A nanobody against an Aquimarina tetratricopeptide repeat protein

The target is a tetratricopeptide repeat protein from Aquimarina, or possibly one domain of it: MRNLFLLFSLTLLVSCKSDNSNNFLENHDHSKHINHKIRNKKAIEFYNKGVKLLKQQDLDSAKVYFYKSLKQEKNSIVLNELGTMALSKNNYQEALNYFNDGIKQEFEYWPSHINKSRTFILSSHFESAEQTLKSMLLKCESDYWKAYANLHLTYIYTNGILNCKKAKESANKAVFIKNDIELKNQYESIIKEKVKYCD

The starting binder is a nanobody of 120 residues: EVQLLESGGGLVQPGGSLRLSCAASGFFLFFARMSWVRQAPGKGPEWVSAILFFYPWTDYADSVKGRFTISRDNSKNTLYLQMNSLRAEDTAVYYCAKEAHEGGKEREYRGQGTLVTVSS

A model of the two together, with the target as the first chain:
């Protein structure tokens, strides 16, 4: 089994070293838009150990080290990792708990908001997903994260809530995401499909 | 309306390779947990592989691990199964499936399937 959620789950693990010849390149650009850092040296060491164990597919040991990291310094980066691990196992409520803790710890750690909304999307709670993203957007000043949130809203409005006016509005606000090659492909895929649901 | 269309099946010799495709419409593949399921003649369905999300959180049945690779191309809204080192026991109709959690229940959408025959 590949340790893919480390390398593709929401961006944070994008800052982990990866080979340019695979999908890990598609995640490098997310790290440029993350300003948050773990500052405590031991917390960093435990976090890095946890990431290494996830790459080796030792999920249980990785979780232990993520908790050791949190004991040294509570932070949204590690909480987001735990949330994506839970989400990868379809443990929706556990994932929401981690993402909510991450938002509570560092509200401007935008990956936690995105992953909370994805958890709601996967469990078919589209109105809650919408509310999560709108709450994020009230405070978000990053063009990148605003556009990425609006990309997710466009999906919601074309697949869950089915509101073409709102889908068009959010799609227009997501245009900036086309400056990121990986997310450009997601943007174009979502926009291409909207005609099938909006007319 | 969720639609899944499998293709790429056919007759292949043992040790050979095939690549199956599943064209999805009615939803964005990117936001779905997707899987391959197969059904051999006279047998029940057998889960083969699954992929979640961002490219990709993948898993495989022990019988295919190391030989099969699930992947997807979100720009084409298409799921793939690369099958290498094929064996006679891989002979089956292969179905692409979308997993969903709706109303607190697991639900599965399948296509019509594509036949893979591994024979000398």
């Amino acid at each position: 089994m590949r340790n893919l959620f480390l390398l593709f789950s929401l961006t944070l693990l994008v800052s982990c070293k990866s080979d340019n010849s695979n999908n890990f390149l598609e995640n490098h650009d997310h790290s440029k838009h993350i300003n948050h850092k773990i500052r405590n040296k031991k917390a960093i060491e435990f976090y890095n150990k946890g990431v290494k164990l996830l790459k080796q597919q030792d999920l249980d040991s990785a979780k232990v080290y993520f908790y050791k990291s949190l004991k040294q310094e509570k932070n949204s980066i590690v909480l987001n990792e735990l949330g994506t691990m839970a989400l990868s196992k379809n443990n929706y409520q556990e994932a929401l708990n981690y993402f909510n803790d991450g938002i509570k710890q560092e509200f401007e750690y935008w990956p936690s908001h995105i992953n909370k909304s994805r958890t709601f999307i996967l469990s078919s709670h589209f109105e809650s997903a919408e509310q999560t993203l709108k709450s994020m957007l009230l405070k978000c000043e990053s063009d990148y994260w605003k556009a990425y949130a609006n990309l997710h809203l466009t999906y919601i409005y074309t697949n869950g809530i089915l509101n073409c006016k709102k889908a068009k509005e959010s799609a227009n606000k997501a245009v900036f995401i086309k400056n990121d090659i990986e997310l450009k492909n997601q943007y174009e895929s979502i926009i291409k499909e909207k005609v099938k649901y909006c007319d | 309306e969720v639609q899944l269309l499998e293709s790429g099946g056919g007759l292949v010799q043992p040790g050979g390779s095939l690549r199956l495709s599943c064209a999805a419409s009615g939803f964005f593949l990117f936001f779905a947990r997707m899987s391959w399921v197969r059904q051999a003649p006279g047998k029940g369905p057998e889960w083969v592989s699954a992929i979640l999300f961002f490219y990709p959180w993948t898993d495989y049945a022990d019988s295919v691990k190391g030989r099969f690779t699930i992947s997807r191309d979100n720009s084409k809204n298409t799921l793939y199964l690369q099958m290498n080192s094929l064996r006679a026991e891989d002979t089956a109709v292969y179905y692409c499936a979308k997993e969903a959690h709706e109303g607190g229940k697991e639900r599965e959408y399948r296509g019509q399937g594509t036949l893979v025959t591994v024979s000398s």

Numbering runs sequentially along each chain, not by an antibody scheme. In the starting model, the binder's CDR1 lays F28, F30 and F31 against a helical stretch of the target that includes H152, Y155, Q186 and I190, while binder R33 hydrogen bonds to target N90 and the backbone of S88. In CDR2, L52, F53 and F54 cover target L87, S88, R118 and L122, and binder P56, W57 and D59 lean on the target's N-terminal residues. CDR3 places H101 against target Y92, S123 and S124.

All structures and outcomes here are computed: each verdict comes from scoring a predicted interface, not from an experiment. Each mutant is made from, and compared with, the best design so far, called the reference.

Mutant 1. T58D, in CDR2, is predicted to weaken binding. The threonine only grazes target M1, R2 and L4, yet with aspartate there the complex can no longer be modelled with confidence. Such light contacts do not explain the loss, though the β-branched threonine may help support the binder's own strand. T58 stays.

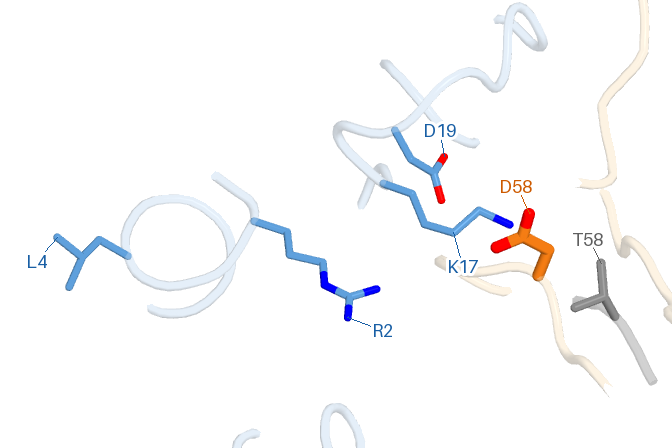
T58D near target R2, L4, K17 and D19, with the old side chain in gray, the new one in orange and target residues in blue. In every panel, a dashed line is a polar contact in that particular model; the text counts only contacts that most of the models share.

Mutant 2. Y55F, in CDR2, is inferior by the score and is set aside. The tyrosine just brushes target F8, and the mutation removes only its hydroxyl, but the mutant has no reliable placement on the target. A polar tip may matter here, although the starting contacts show no partner for it.

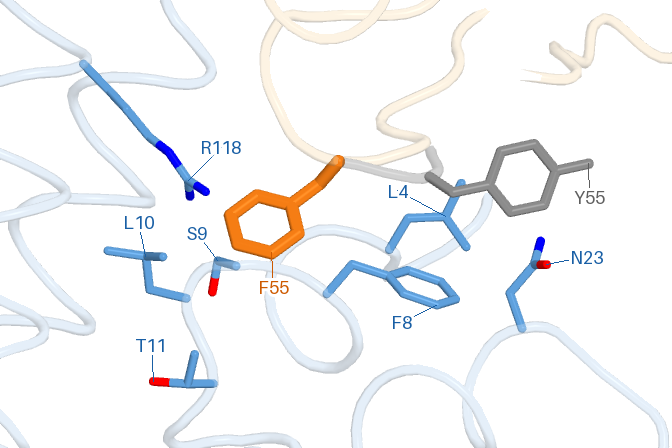
Y55F laid onto the earlier design's pose, with target residues including L4, F8, N23 and R118.

Mutant 3. With P56R, in CDR2, the modelled interaction gets much stronger. The proline rests on target L4 and F8. With arginine the pose shifts, and the residue lies against the target loop at F24 and L25, hydrogen bonds to the backbone of F24 and E26, and pairs its own backbone with that of L25. Binder F53 and F54 gain backbone hydrogen bonds to target N27, and F54 picks up target L122. In exchange, F53 leaves target R118 and L122, and binder F31 leaves target I190. Arginine offers exposed carbonyls several donors, whereas proline lacks even a backbone NH, which plausibly accounts for much of the gain. This mutant becomes the reference.

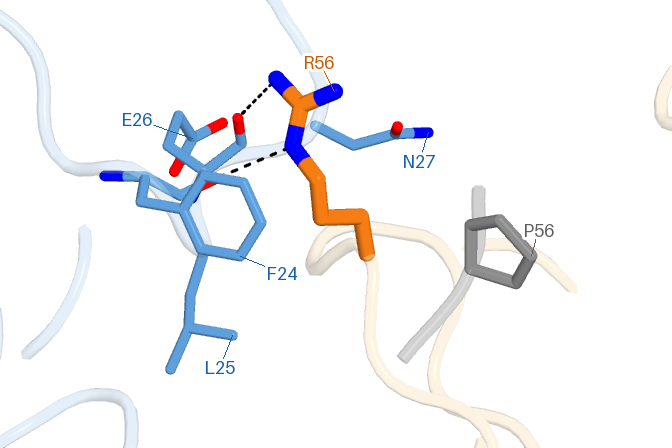
P56R, with the old binder laid onto the new pose, beside target F24, L25, E26 and N27.

Mutant 4. F53G, in CDR2, is predicted to strengthen binding. In the shifted pose, F53 contributes only a backbone hydrogen bond to target N27, and glycine makes no more than glancing contact with that residue. The contacts therefore do not explain the gain. Perhaps removing an idle ring, or freeing the backbone, lets the loop sit with less strain. The mutation is kept, making the reference P56R+F53G.

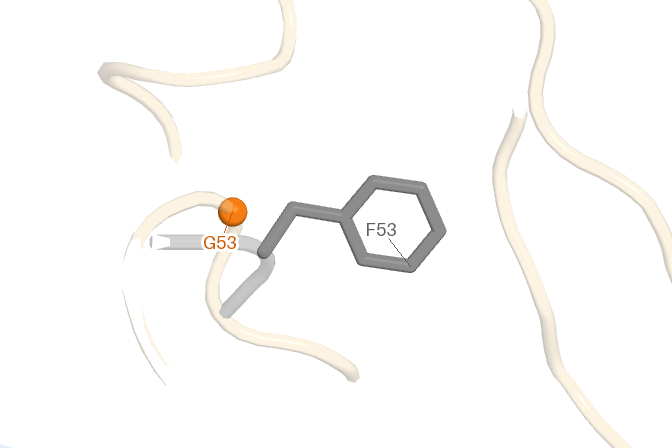
F53G, with no target residue close enough to be drawn.

Mutant 5. H101Y, in CDR3, leaves predicted binding about the same. Either ring sits against target Y92 and S123, and the hydrogen bond to target S124 survives, as it comes from the binder's backbone. The patch seems to accept both flat side chains without rewarding the larger one. The reference keeps H101.

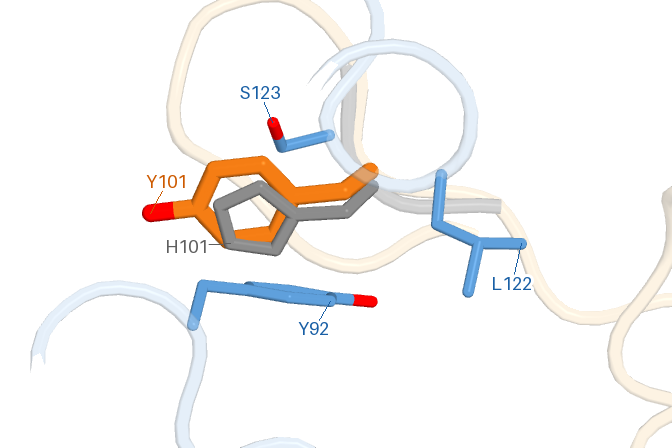
H101Y with target Y92, L122 and S123.

Mutant 6. Y55S, in CDR2, is predicted to be harmless. In the current pose, the tyrosine lies among target L25, T84, L87 and N115 and hydrogen bonds to N115. Serine gives these up for a hydrogen bond to the backbone of target L25, while binder R56 loses its bond to target E26. The new bond may offset the lost packing. Serine also keeps a hydroxyl, which phenylalanine lacks, although Y55F belongs to a different background. With no advantage, Y55S is not adopted.

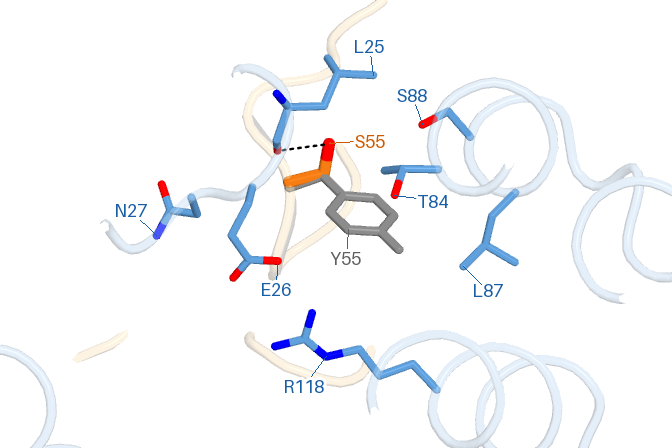
Y55S among target L25, E26, N27, T84, L87, S88 and R118.

Mutant 7. R56I, in CDR2, gives a predicted loss. Isoleucine still touches target L25, but the packing against F24 and the hydrogen bonds to the backbone of F24, L25 and E26 are gone. Elsewhere, binder L52 gains target S88 and binder Y55 loses target L87. Hydrophobic bulk alone seems a poor substitute for arginine's reach and hydrogen bond donors, so R56 remains.

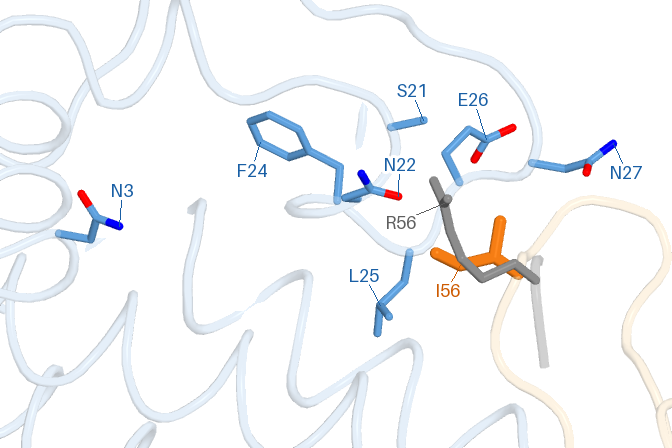
R56I with target N3, S21, N22 and F24 through N27.

Mutant 8. R33D, in CDR1, is predicted to weaken binding severely. The arginine lies against target N90 and hydrogen bonds to both that residue and the backbone of S88. With aspartate, no trustworthy arrangement of the complex emerges. A short carboxylate can neither span the same distance nor donate to a backbone carbonyl, so the mutation probably removes a polar anchor. It is dropped.

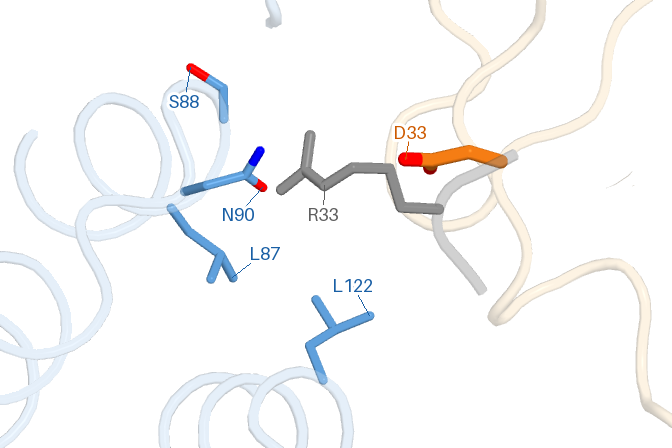
R33D with target L87, S88, N90 and L122.

Mutant 9. A100V, in CDR3, is superior by the score. Alanine has no consistent contact with the target, whereas valine just reaches target S124. Binder E102 now settles against S124 as well, while binder F54 loses its contact with target L87. Valine's own contact is so light that the benefit may be indirect, with its branched side chain steadying CDR3. The reference becomes P56R+F53G+A100V.

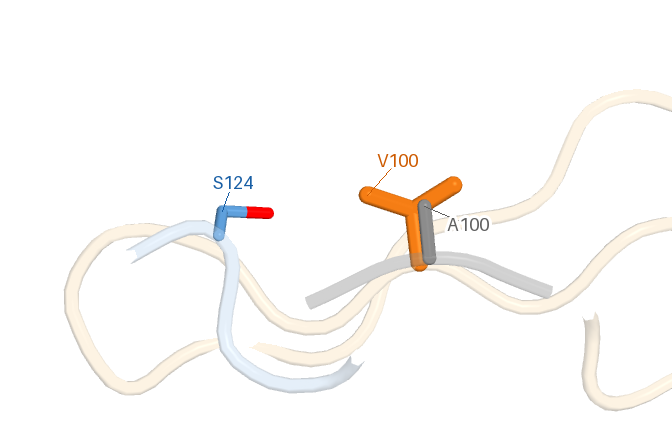
A100V beside target S124.

Mutant 10. With F54D, in CDR2, the modelled interaction gets much weaker. The phenylalanine lies across target R118 and L122, and its backbone pairs with that of target N27. Aspartate retains only a faint contact with R118. The pose shifts, with binder Y55 no longer packed against target N115 and binder F30 meeting target L183. One might expect a salt bridge to R118, but none appears, which suggests that this surface needs nonpolar cover more than a countercharge. F54 is retained.

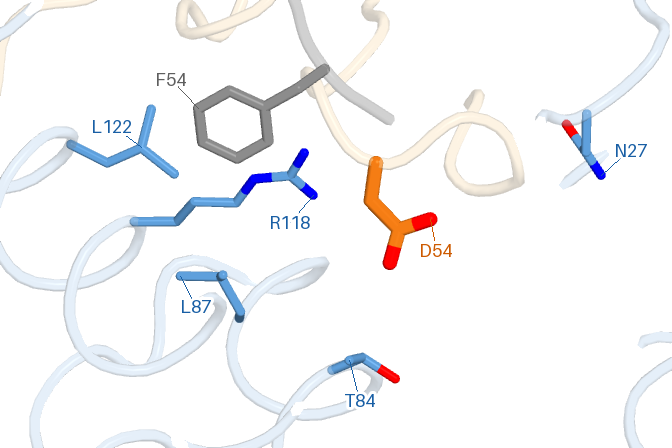
F54D with target N27, T84, L87, R118 and L122.

Mutant 11. E99H, in CDR3, makes no appreciable difference to the score. The glutamate only skims target N90, and histidine finds no lasting partner. Neither the charge nor that marginal contact appears to count for much, and the reference is unchanged.

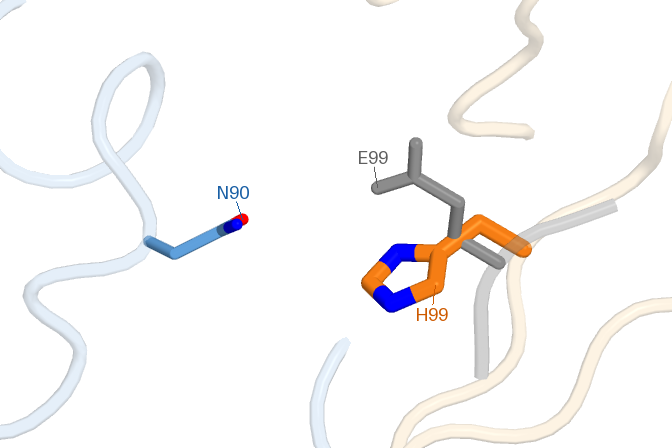
E99H near target N90.

Mutant 12. Y55E, in CDR2, is predicted to be very harmful. The tyrosine's packing against target L25, T84, L87 and N115 disappears along with its hydrogen bond to N115, leaving glutamate in slight contact with target N27. The damage spreads to binder R56, which loses its hydrogen bonds to target F24 and L25 and its packing on L25. Since serine is tolerated, loss of the ring is unlikely to be the whole cause. More probably, a carboxylate fits badly among these leucines and backbone carbonyls and disturbs its neighbour. Y55 stays.

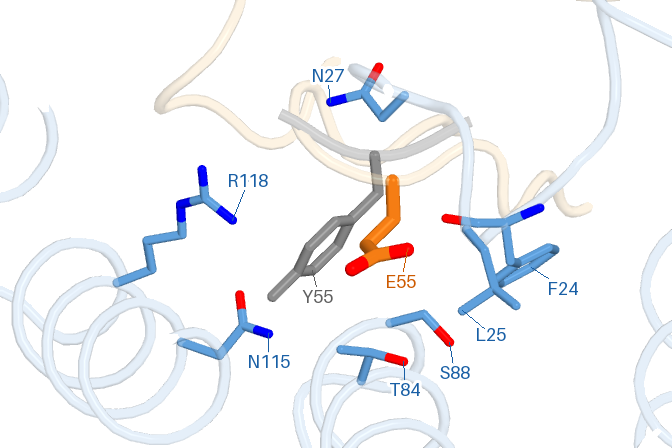
Y55E among target F24, L25, N27, T84, S88, N115 and R118.

Mutant 13. E106T, in CDR3, is predicted to be neutral. The glutamate sits at the fringe of target N90 and Y92, and the shorter threonine makes no steady contact. Binder F54 regains target L87, but with no net benefit, so the mutation is not carried forward.

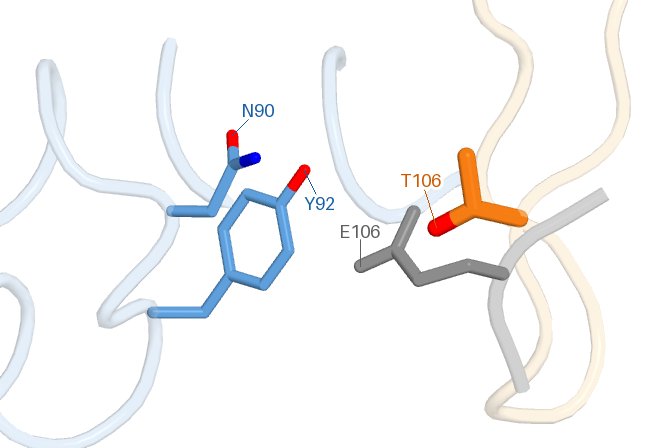
E106T near target N90 and Y92.

Mutant 14. Y55S, now in the reference that includes A100V, scores about level with it. Serine again trades the tyrosine's packing and its bond to target N115 for a hydrogen bond to the backbone of target L25, and this time binder F54 gains target L87. The agreement across two backgrounds suggests that this CDR2 position has two workable ways to engage the target. The reference keeps tyrosine.

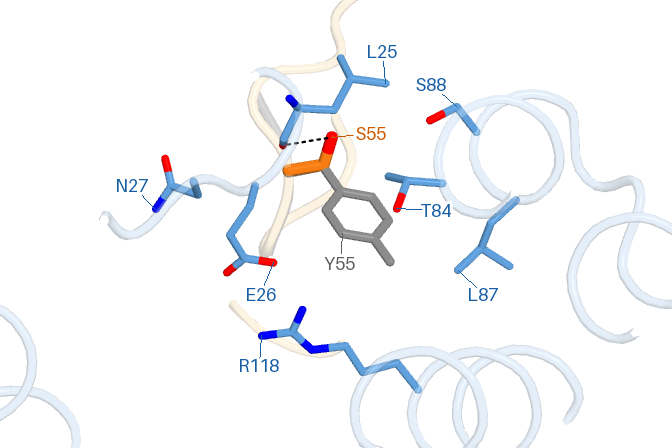
Y55S with target L25, E26, N27, T84, L87, S88 and R118.

Mutant 15. E106N, in CDR3, brings neither a predicted gain nor a loss. The neutral amide gives up the glutamate's light touch on target N90 and Y92, and binder F54 again picks up target L87. As with threonine, the negative charge looks dispensable, but the reference stands.

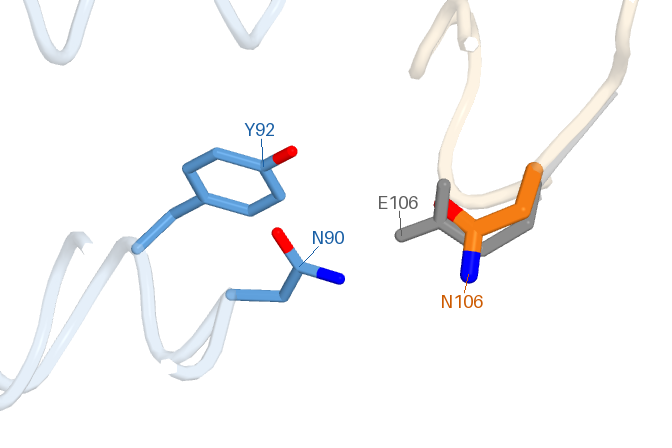
E106N beside target N90 and Y92.

Mutant 16. With E106H, in CDR3, the modelled interaction is essentially unchanged. Histidine holds no stable contact with target N90, Y92 or anything else, while binder F54 once more meets target L87. Several different polar side chains thus behave alike, as expected of a position on the rim. E106 remains.

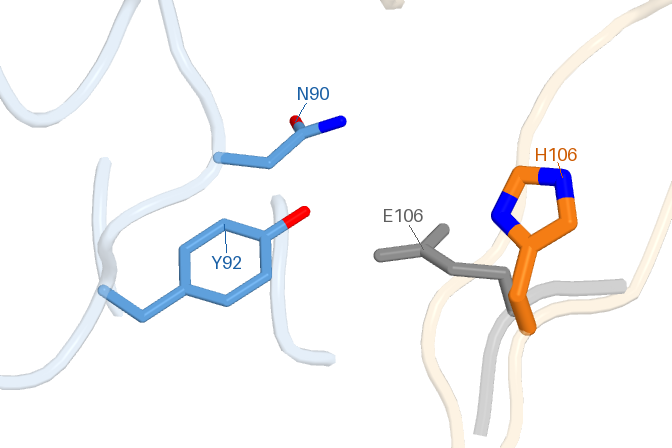
E106H with target N90 and Y92.

Mutant 17. F30H, in CDR1, is predicted to be harmless but no help. Both rings rest on target Q186, so this contact with a polar side chain apparently does not require phenylalanine's hydrophobicity. F30 is kept.

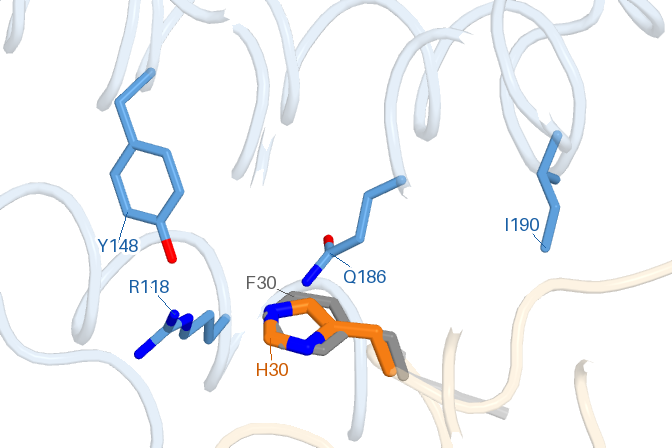
F30H with target R118, Y148, Q186 and I190.

The top-ranked variant of the series is P56R+F53G+A100V. It is far superior to the start by the score, and its interface is predicted with confidence.

Its sequence is: EVQLLESGGGLVQPGGSLRLSCAASGFFLFFARMSWVRQAPGKGPEWVSAILGFYRWTDYADSVKGRFTISRDNSKNTLYLQMNSLRAEDTAVYYCAKEVHEGGKEREYRGQGTLVTVSS

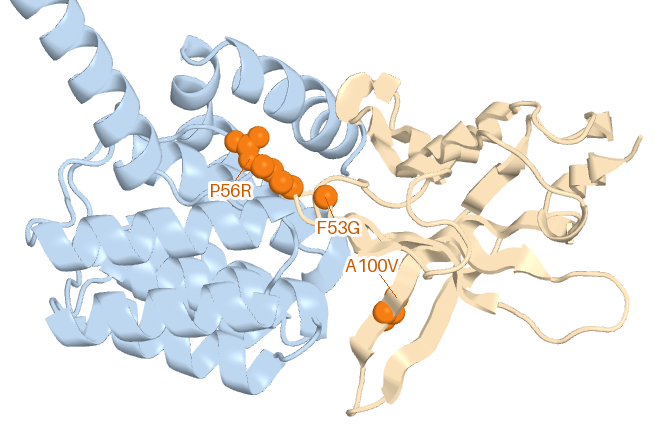
The whole final complex, with the target in pale blue, the binder in pale orange and the positions of P56R+F53G+A100V as orange spheres.

The predictions favor a binder that holds the target's F24 to N27 loop and the neighbouring helices together, chiefly through CDR2. At binder position 56 they favor arginine, which bonds to that loop's backbone, over proline or isoleucine. Position 54 suits a phenylalanine covering target R118 and L122. Position 55 does best with an uncharged, hydroxyl-bearing side chain, either tyrosine reaching target N115 or serine bonding to target L25. In CDR1, R33 supplies hydrogen bonds to target N90 and the backbone of L87 and S88. Glycine at 53 and valine at 100 are preferred despite making little contact, possibly for their effects on loop shape.

Around this core, binder F28 and F31 cover target Y155 and I190, W57 lies among target L25, Q57, L59, S88 and K89, and binder D59 forms a salt bridge with target K89, although no mutant tests these positions. Binder positions 30 and 101 each accept another ring, and the substitutions tried at 99 and 106 make little difference. The main thing to avoid is a new acidic residue in the core: aspartate at 33 or 54 and glutamate at 55 give the largest predicted losses, and aspartate at 58 is also disfavored in the starting design.